A binder at this site must cover a largely nonpolar patch of strands and helices while accommodating the charged side chains and exposed loop backbone around it. The target is a Roadblock/LAMTOR2 domain-containing protein from unclassified Gemmatimonadota, possibly one domain of it, and the binder is a nanobody, numbered sequentially. All structures and effects on binding are computed, and none has been tested experimentally.

Target: MFAGLEGANEGLLLIDGAGRVLGGALKDGAGTDVTDAVAAYLAGVSQEAARTVKLLGLGAWNGLSAEGQRGNVHLAHPTPEALLLVVRERGMPLGRLTILAQRATIMARRWLERQ

Starting nanobody: EVQLVESGGGLVQPGGSLRLSCAASGRPIFFYNMAWFRQAPGQEREFVAGISELEEKRLYADSVRGRFTNSRDNSKNTLYLQMNSLRAEDTAVYYCAAQNPFVGFSVRYPRYYDYWGQGTLVTVSS

The two are predicted to dock like this:
């Protein structure tokens, strides 16, 4: 049974450096397609993460996670310009989500480099 | 927009095996939930096997569990269905389908799949 597909906002979204959606789609709890809105917000989140890490002297940022009441997200960049968001419901602990996102990042990087 | 093309169908004796392929282009298939459906003459399309994005969770219809194996090769961007111990009732046109994940959809219904291949015919007979 696809348990994770039926009860959660689960999936992933990949955008390129121009903001184009290369794969994935996201809907909110009411079924509204929010893919383009989320893609736009991700560019801003990435910029603020990069600025914050730079001001703190921590080098380039590698990833960012958010824990919500109903689920968790992890944002990474498979290439310097591309962004990958992985979304999973509350039933996946954040540590496991991070490991899943690392695998997805490697696959996305390989795909992008072959393009 | 992902394009899907099935191949590997044919005529096989009962008890035999076939391996179906679904070659994808345009998008990486690991971003999609993927499924095989089949349709026999006079019947509605029925779910056969599915594989989720990333985690590769697999689901099978009861009628094929233990005989069919769904798998994915991300480097070749191809989904496979290994069909063993074939029976006459497995005769059908087999379709590959893909959907973006979202909250609240039912995985077993064809209407929730956005992308479809053309189908490949499998005939199981003496």
């Amino acid at each position: 049974m696809f348990a994770g597909l039926e009860g959660a906002n689960e999936g992933l979204l990949l955008i390129d450096g121009a903001g184009r959606v290369l794969g994935g789609a996201l809907k909110d709890g009411a079924g509204t397609d929010v893919t383009d809105a989320v893609a736009a917000y991700l560019a801003g989140v990435s910029q603020e993460a990069a600025r914050t890490v730079k001001l703190l002297g921590l080098g380039a940022w590698n990833g960012l996670s958010a824990e919500g009441q109903r689920g968790n997200v992890h944002l990474a960049h498979p290439t310097p310009e591309a962004l990958l968001l992985v979304v999973r419901e509350r039933g996946m602990p954040l540590g496991r989500l991070t490991i899943l996102a690392q695998r997805a990042t490697i696959m996305a990087r390989r795909w992008l480099e072959r393009q | 927009e992902v394009q899907l093309v099935e191949s590997g169908g044919g005529l096989v004796q009962p008890g035999g095996s076939l391996r179906l392929s679904c070659a994808a282009s345009g998008r990486p298939i690991f971003f999609y939930n993927m499924a095989w459906f089949r349709q026999a003459p006079g019947q509605e399309r029925e779910f056969v096997a599915g594989i989720s994005e990333l985690e590769e969770k697999r689901l099978y219809a009861d009628s094929v569990r233990g005989r069919f194996t769904n798998s994915r090769d991300n480097s070749k961007n191809t989904l496979y269905l290994q069909m063993n111990s074939l029976r006459a009732e497995d005769t059908a046109v087999y379709y590959c389908a893909a959907q973006n994940p979202f909250v609240g959809f039912s995985v077993r219904y064809p209407r929730y799949y956005d992308y479809w291949g053309q189908g490949t015919l499998v005939t199981v007979s003496s």

Each candidate is compared with its parent, the best design so far. All mutations are in the binder.

## Candidate 1: Arg27 and Pro28

The predicted effect of aspartate in place of Arg27 and arginine in place of Pro28, both in CDR1, is weaker binding. In the parent, Arg27 packs against target Leu22 and hydrogen-bonds to its backbone, while Pro28 rests on target Trp111. The candidate has no reliable pose, and neither mutation can be blamed alone.

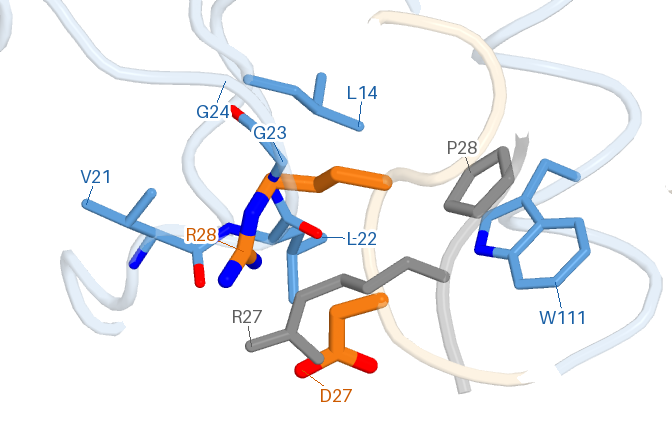
Asp27 and Arg28 overlaid on the parent's pose near target Leu22 and Trp111, with old side chains gray, new ones orange and target residues blue. Each close-up shows one of several predicted models, with close polar atoms joined by dashes; the text follows the consensus of the predictions, so the two can differ.

## Candidate 2: Glu56

With glycine in place of Glu56 in CDR2, engagement is expected to be preserved. Glu56 has no steady contact to lose, but the candidate's pose is uncertain, and the parent stays.

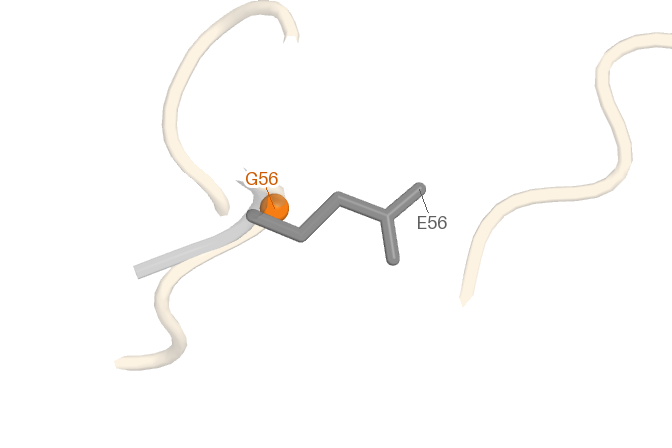
Glycine in place of Glu56, with no target residue close enough to draw.

## Candidate 3: Phe31

Serine in place of Phe31 in CDR1 brings a predicted gain in complex formation. Phenylalanine contacts target Leu12, Leu14, Gly23 and Leu84, whereas serine keeps only Leu12 and Gly23. The pose shifts: binder Pro28 reaches target Gly23, binder Glu53 reaches target Gly11, and binder Glu56 takes over Glu55's salt bridge to target Arg88. Glu55 also leaves target Leu100. The smaller side chain may let the loops seat better. This candidate becomes the parent.

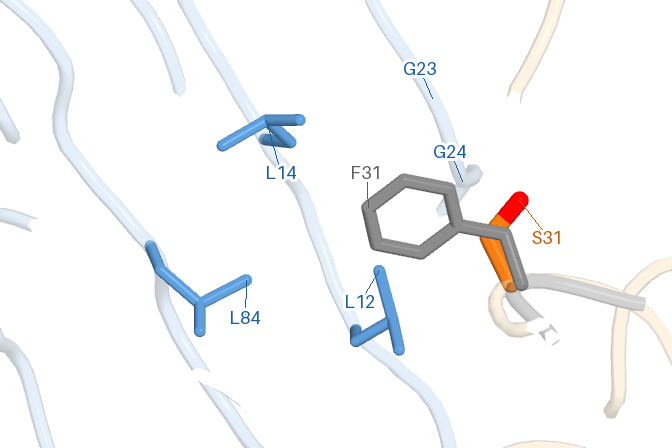
Serine in place of Phe31, beside target Leu12, Leu14, Gly23 and Leu84.

## Candidate 4: Ser31 and Val107

The binder bearing phenylalanine in place of Ser31 and leucine in place of Val107 in CDR3 is predicted to underperform the parent. Ser31 lies against target Leu12 and Gly23, and Val107 against target Leu5, but the candidate cannot be placed reliably. Restoring the ring could explain the loss, although leucine's share is unknown.

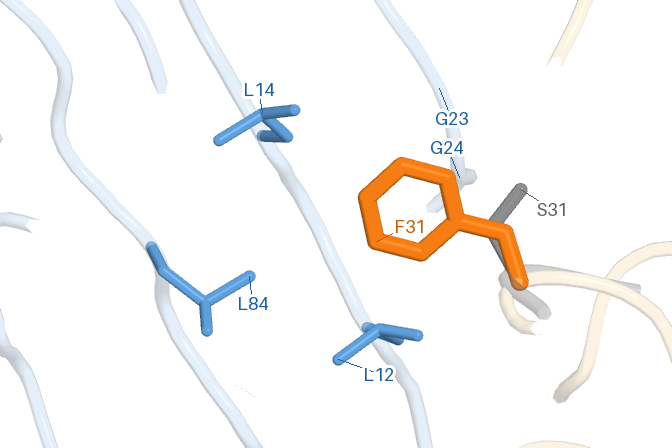
Phenylalanine in place of Ser31, beside target Leu12, Leu14 and Gly23.

## Candidate 5: Tyr112

Asparagine in place of Tyr112 in CDR3 leaves predicted affinity level. Neither residue contacts the target consistently, and the mutation is not kept.

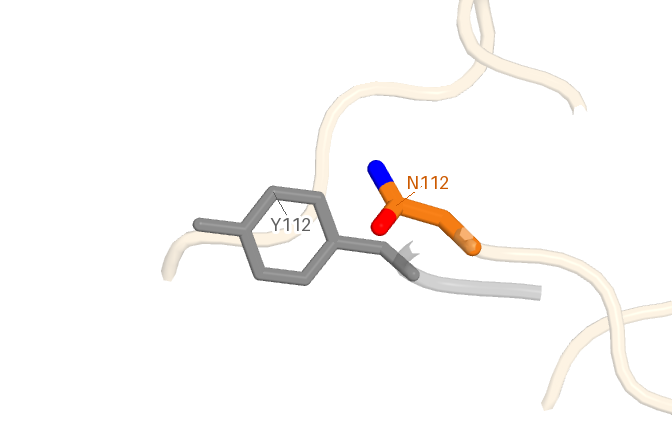
Asparagine in place of Tyr112, with no target residue within drawing range.

## Candidate 6: Gly26

The candidate with aspartate in place of Gly26 in CDR1 is expected to bind about as well as the parent. Both residues only graze target Trp111. Binder Glu53 gains a hydrogen bond to the backbone of target Leu12, while binder Arg27 loses its bond to target Leu22, changes that may cancel. The parent stays.

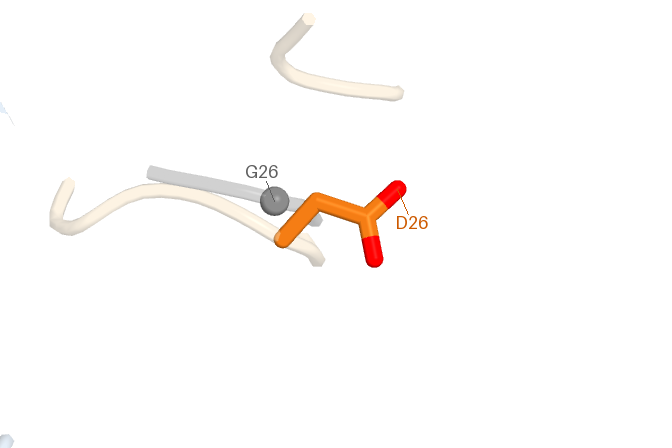
Aspartate in place of Gly26, with no target residue near enough to show.

## Candidate 7: Pro28 and Glu56

The predicted effect of glutamine in place of Pro28 and valine in place of Glu56 is much weaker binding. Pro28 contacts target Gly23 and Trp111. Glu56, though near the like-charged target Glu10, pairs with target Arg88 and lies against Leu100. No dependable pose emerges. Valine cannot form the salt bridge and glutamine lacks proline's ring, so either could contribute.

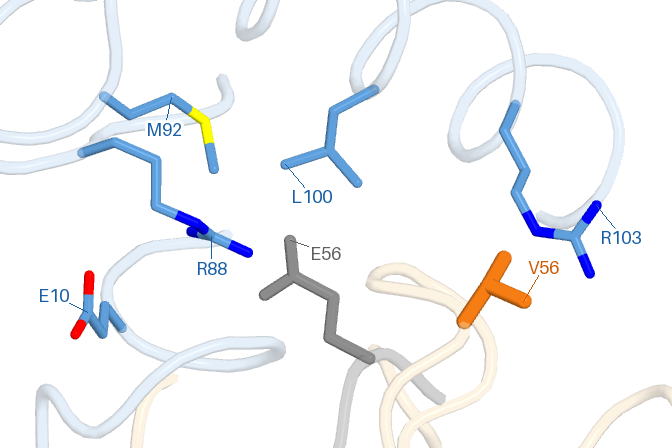
Valine in place of Glu56, near target Glu10, Arg88 and Leu100.

## Candidate 8: Pro28

If the binder takes lysine in place of Pro28, its engagement is expected to be severely impaired. Proline's fit against target Gly23 and Trp111 gives way to an unresolved pose. Like the arginine and glutamine tried here, lysine is long, flexible and polar, suggesting that the position needs a compact nonpolar ring or its restraint on the backbone.

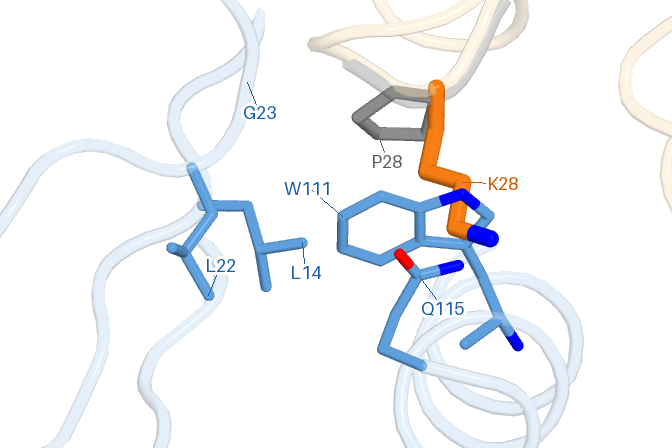
Lysine in place of Pro28, overlaid on the parent's pose near target Gly23 and Trp111.

## Candidate 9: Leu59

Isoleucine in place of Leu59 in CDR2 makes no appreciable difference to predicted complex formation. Leucine's contact with target Phe2 disappears, and the pose shifts so that binder framework residue Ser75 makes a backbone hydrogen bond to target Arg114. This may be an even trade, and it is not carried forward.

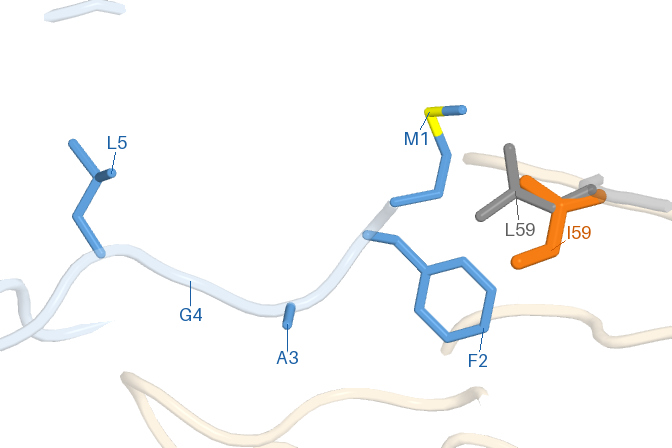
Isoleucine in place of Leu59, near target Met1, Phe2 and Leu5.

## Candidate 10: Phe30

The binder bearing leucine in place of Phe30 in CDR1 is predicted to fall far below the parent. Phenylalanine sits against target strand residue Leu12 and helix residues Met107 and Ala108, while the leucine candidate has no trustworthy pose. A smaller, branched side chain probably cannot fill the space the flat ring occupies.

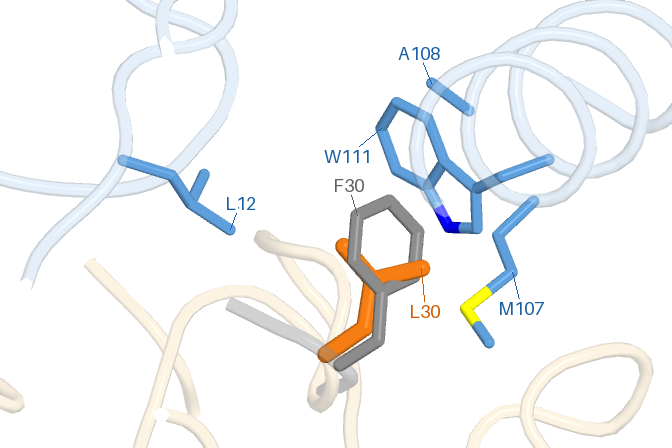
Leucine in place of Phe30, overlaid on the parent's pose beside target Leu12, Met107 and Ala108.

## Candidate 11: Leu54

Phenylalanine in place of Leu54 in CDR2 causes a large loss of predicted affinity. Leucine nestles among target Leu12, Leu100 and Ala104, and with phenylalanine the binder's placement becomes uncertain. Both are nonpolar, so the ring is probably too bulky or the wrong shape.

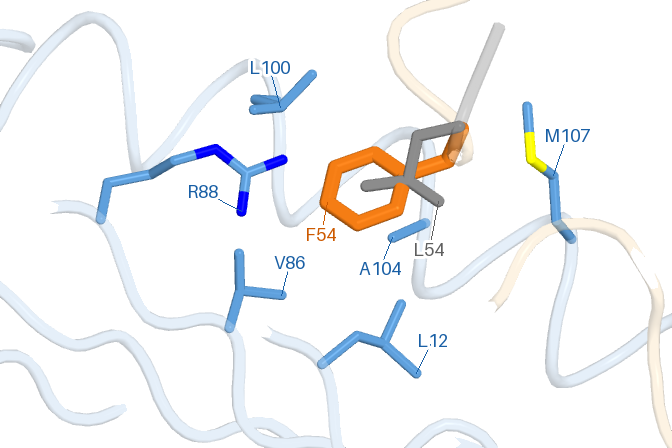
Phenylalanine in place of Leu54, beside target Leu12, Leu100 and Ala104.

## Candidate 12: Phe105 and Ser106

The candidate with arginine in place of both Phe105 and Ser106 in CDR3 is predicted to bind more tightly than the parent. Phe105 only brushes target Leu5, Glu6 and Gly7, and Ser106 brushes Glu6. In the shifted pose, Arg105 grazes target Ala3 and Gly4, and Arg106 has no steady partner. These contacts do not explain the gain, though positive charge may suit the nearby target Glu6 and Glu10. The pair is carried forward, with neither credited alone.

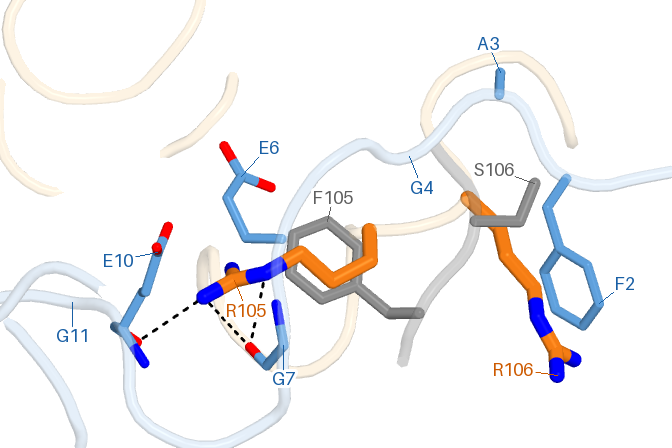
Arginines in place of Phe105 and Ser106, near target Ala3, Gly4, Glu6 and Glu10.

## Candidate 13: Tyr109

With phenylalanine in place of Tyr109 in CDR3, modeled binding is neither stronger nor weaker. Neither ring holds a target contact, so the hydroxyl appears dispensable. The parent stays.

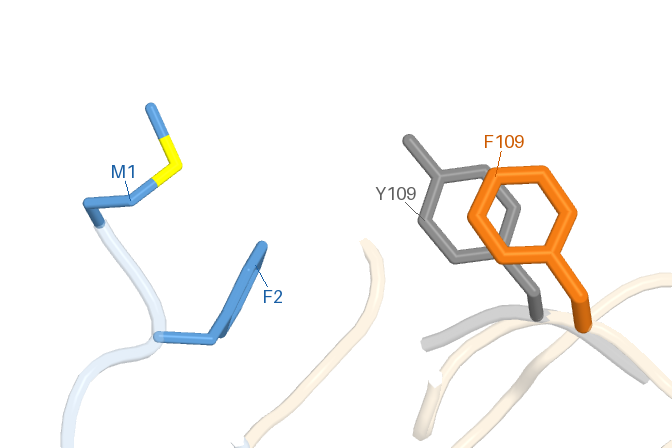
Phenylalanine in place of Tyr109, near target Met1 and Phe2.

## Candidate 14: Glu53 and Glu56

If the binder takes asparagine in place of Glu53 and aspartate in place of Glu56, both in CDR2, engagement is expected to be preserved. Glu53 contacts target Gly11 and Leu12, hydrogen-bonds to the Leu12 backbone and forms a salt bridge with Arg88. The shorter asparagine makes only a hydrogen bond to Arg88. Asp56 loses target Arg88 and Leu100, but the pose shifts and binder Glu55 takes up both, which may compensate. Binder Ser31 also leaves target Gly23. Neither mutation is kept.

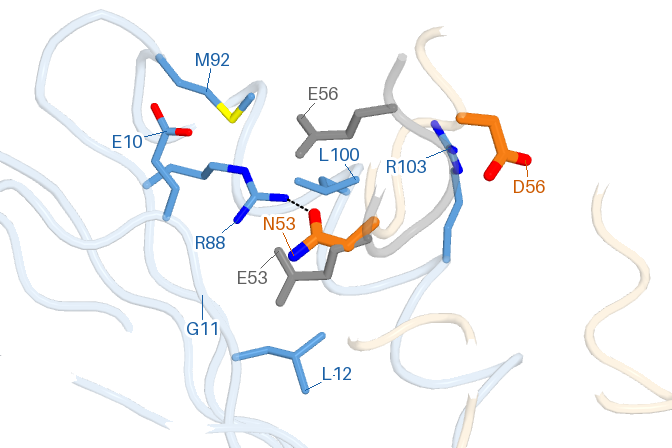
Asparagine in place of Glu53 and aspartate in place of Glu56, near target Leu12, Arg88 and Leu100.

## Candidate 15: Glu53

Glutamine in place of Glu53 yields a predicted gain in complex formation. It keeps the packing against target Gly11 and Leu12, loses the backbone hydrogen bond, and meets target Arg88 with a hydrogen bond instead of a salt bridge. A neutral amide may be easier to bury here, while retaining the reach that asparagine lacks. This candidate becomes the parent.

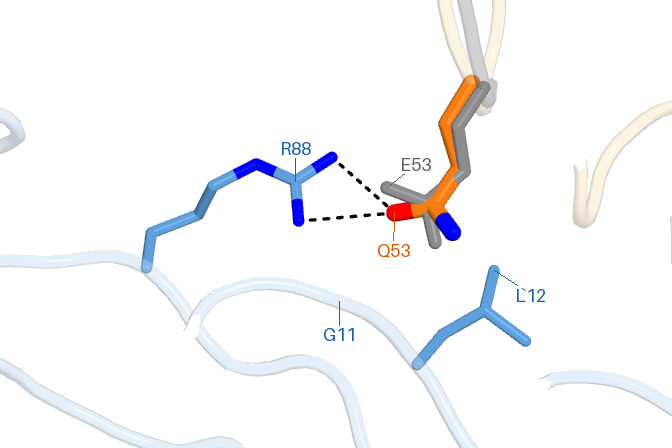
Glutamine in place of Glu53, beside target Gly11, Leu12 and Arg88.

## Candidate 16: Asn100

The binder bearing serine in place of Asn100 in CDR3 is predicted to underperform the parent. Asparagine lightly touches target Gly24 and Ala25, and serine only Ala25. So small a difference hardly explains the loss; asparagine may help shape the loop.

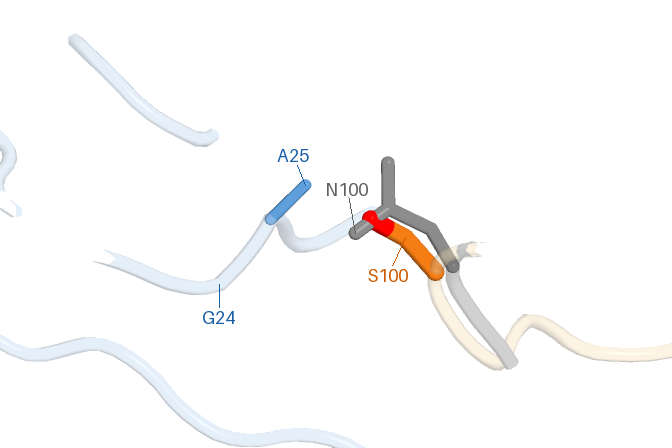
Serine in place of Asn100, near target Gly24 and Ala25.

## The final design and what the target favors

Candidate 15 is the best design, carrying Ser31, Gln53, Arg105 and Arg106. Its interface is modeled with confidence, and it is predicted to bind far better than the starting nanobody.

Final nanobody: EVQLVESGGGLVQPGGSLRLSCAASGRPIFSYNMAWFRQAPGQEREFVAGISQLEEKRLYADSVRGRFTNSRDNSKNTLYLQMNSLRAEDTAVYYCAAQNPFVGRRVRYPRYYDYWGQGTLVTVSS

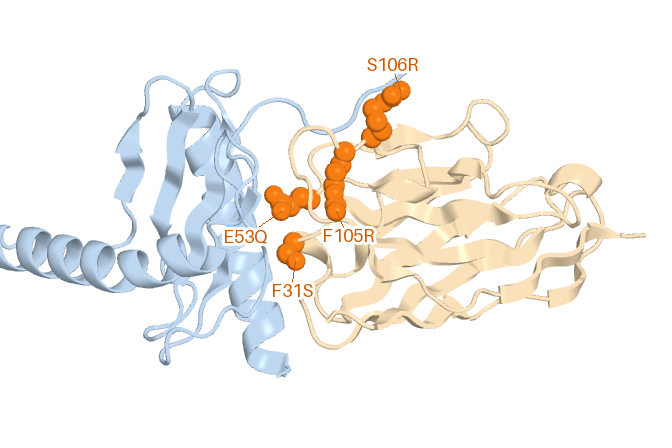
The final complex, with the target pale blue, the binder pale orange and side chains that differ from the start as orange spheres.

The predictions favor a closely fitted nonpolar core: binder Pro28 against target Gly23 and Trp111, aromatic Phe30 against target Leu12, Met107 and Ala108, and aliphatic Leu54 against target Leu12, Leu100 and Ala104. Beside these, binder position 31 does better with a small serine.

Around that core, the models favor neutral Gln53 and an acidic CDR2 side chain, here Glu56, facing target Arg88. Binder Arg27 hydrogen-bonds to the backbone of target Val21 and Leu22, and Ser75 links to target Arg114. In CDR3, Phe102 covers target Ala25 to Lys27 and Val103 meets target Ala8. Asn100 and the arginine pair are also favored, with Arg106 reaching target Met1 in the final model.

The changes to avoid, according to the predictions, are long polar side chains at binder position 28, leucine at 30, phenylalanine at 31 or 54, and serine at 100. The mutations tried at 26, 59, 109 and 112 make little predicted difference.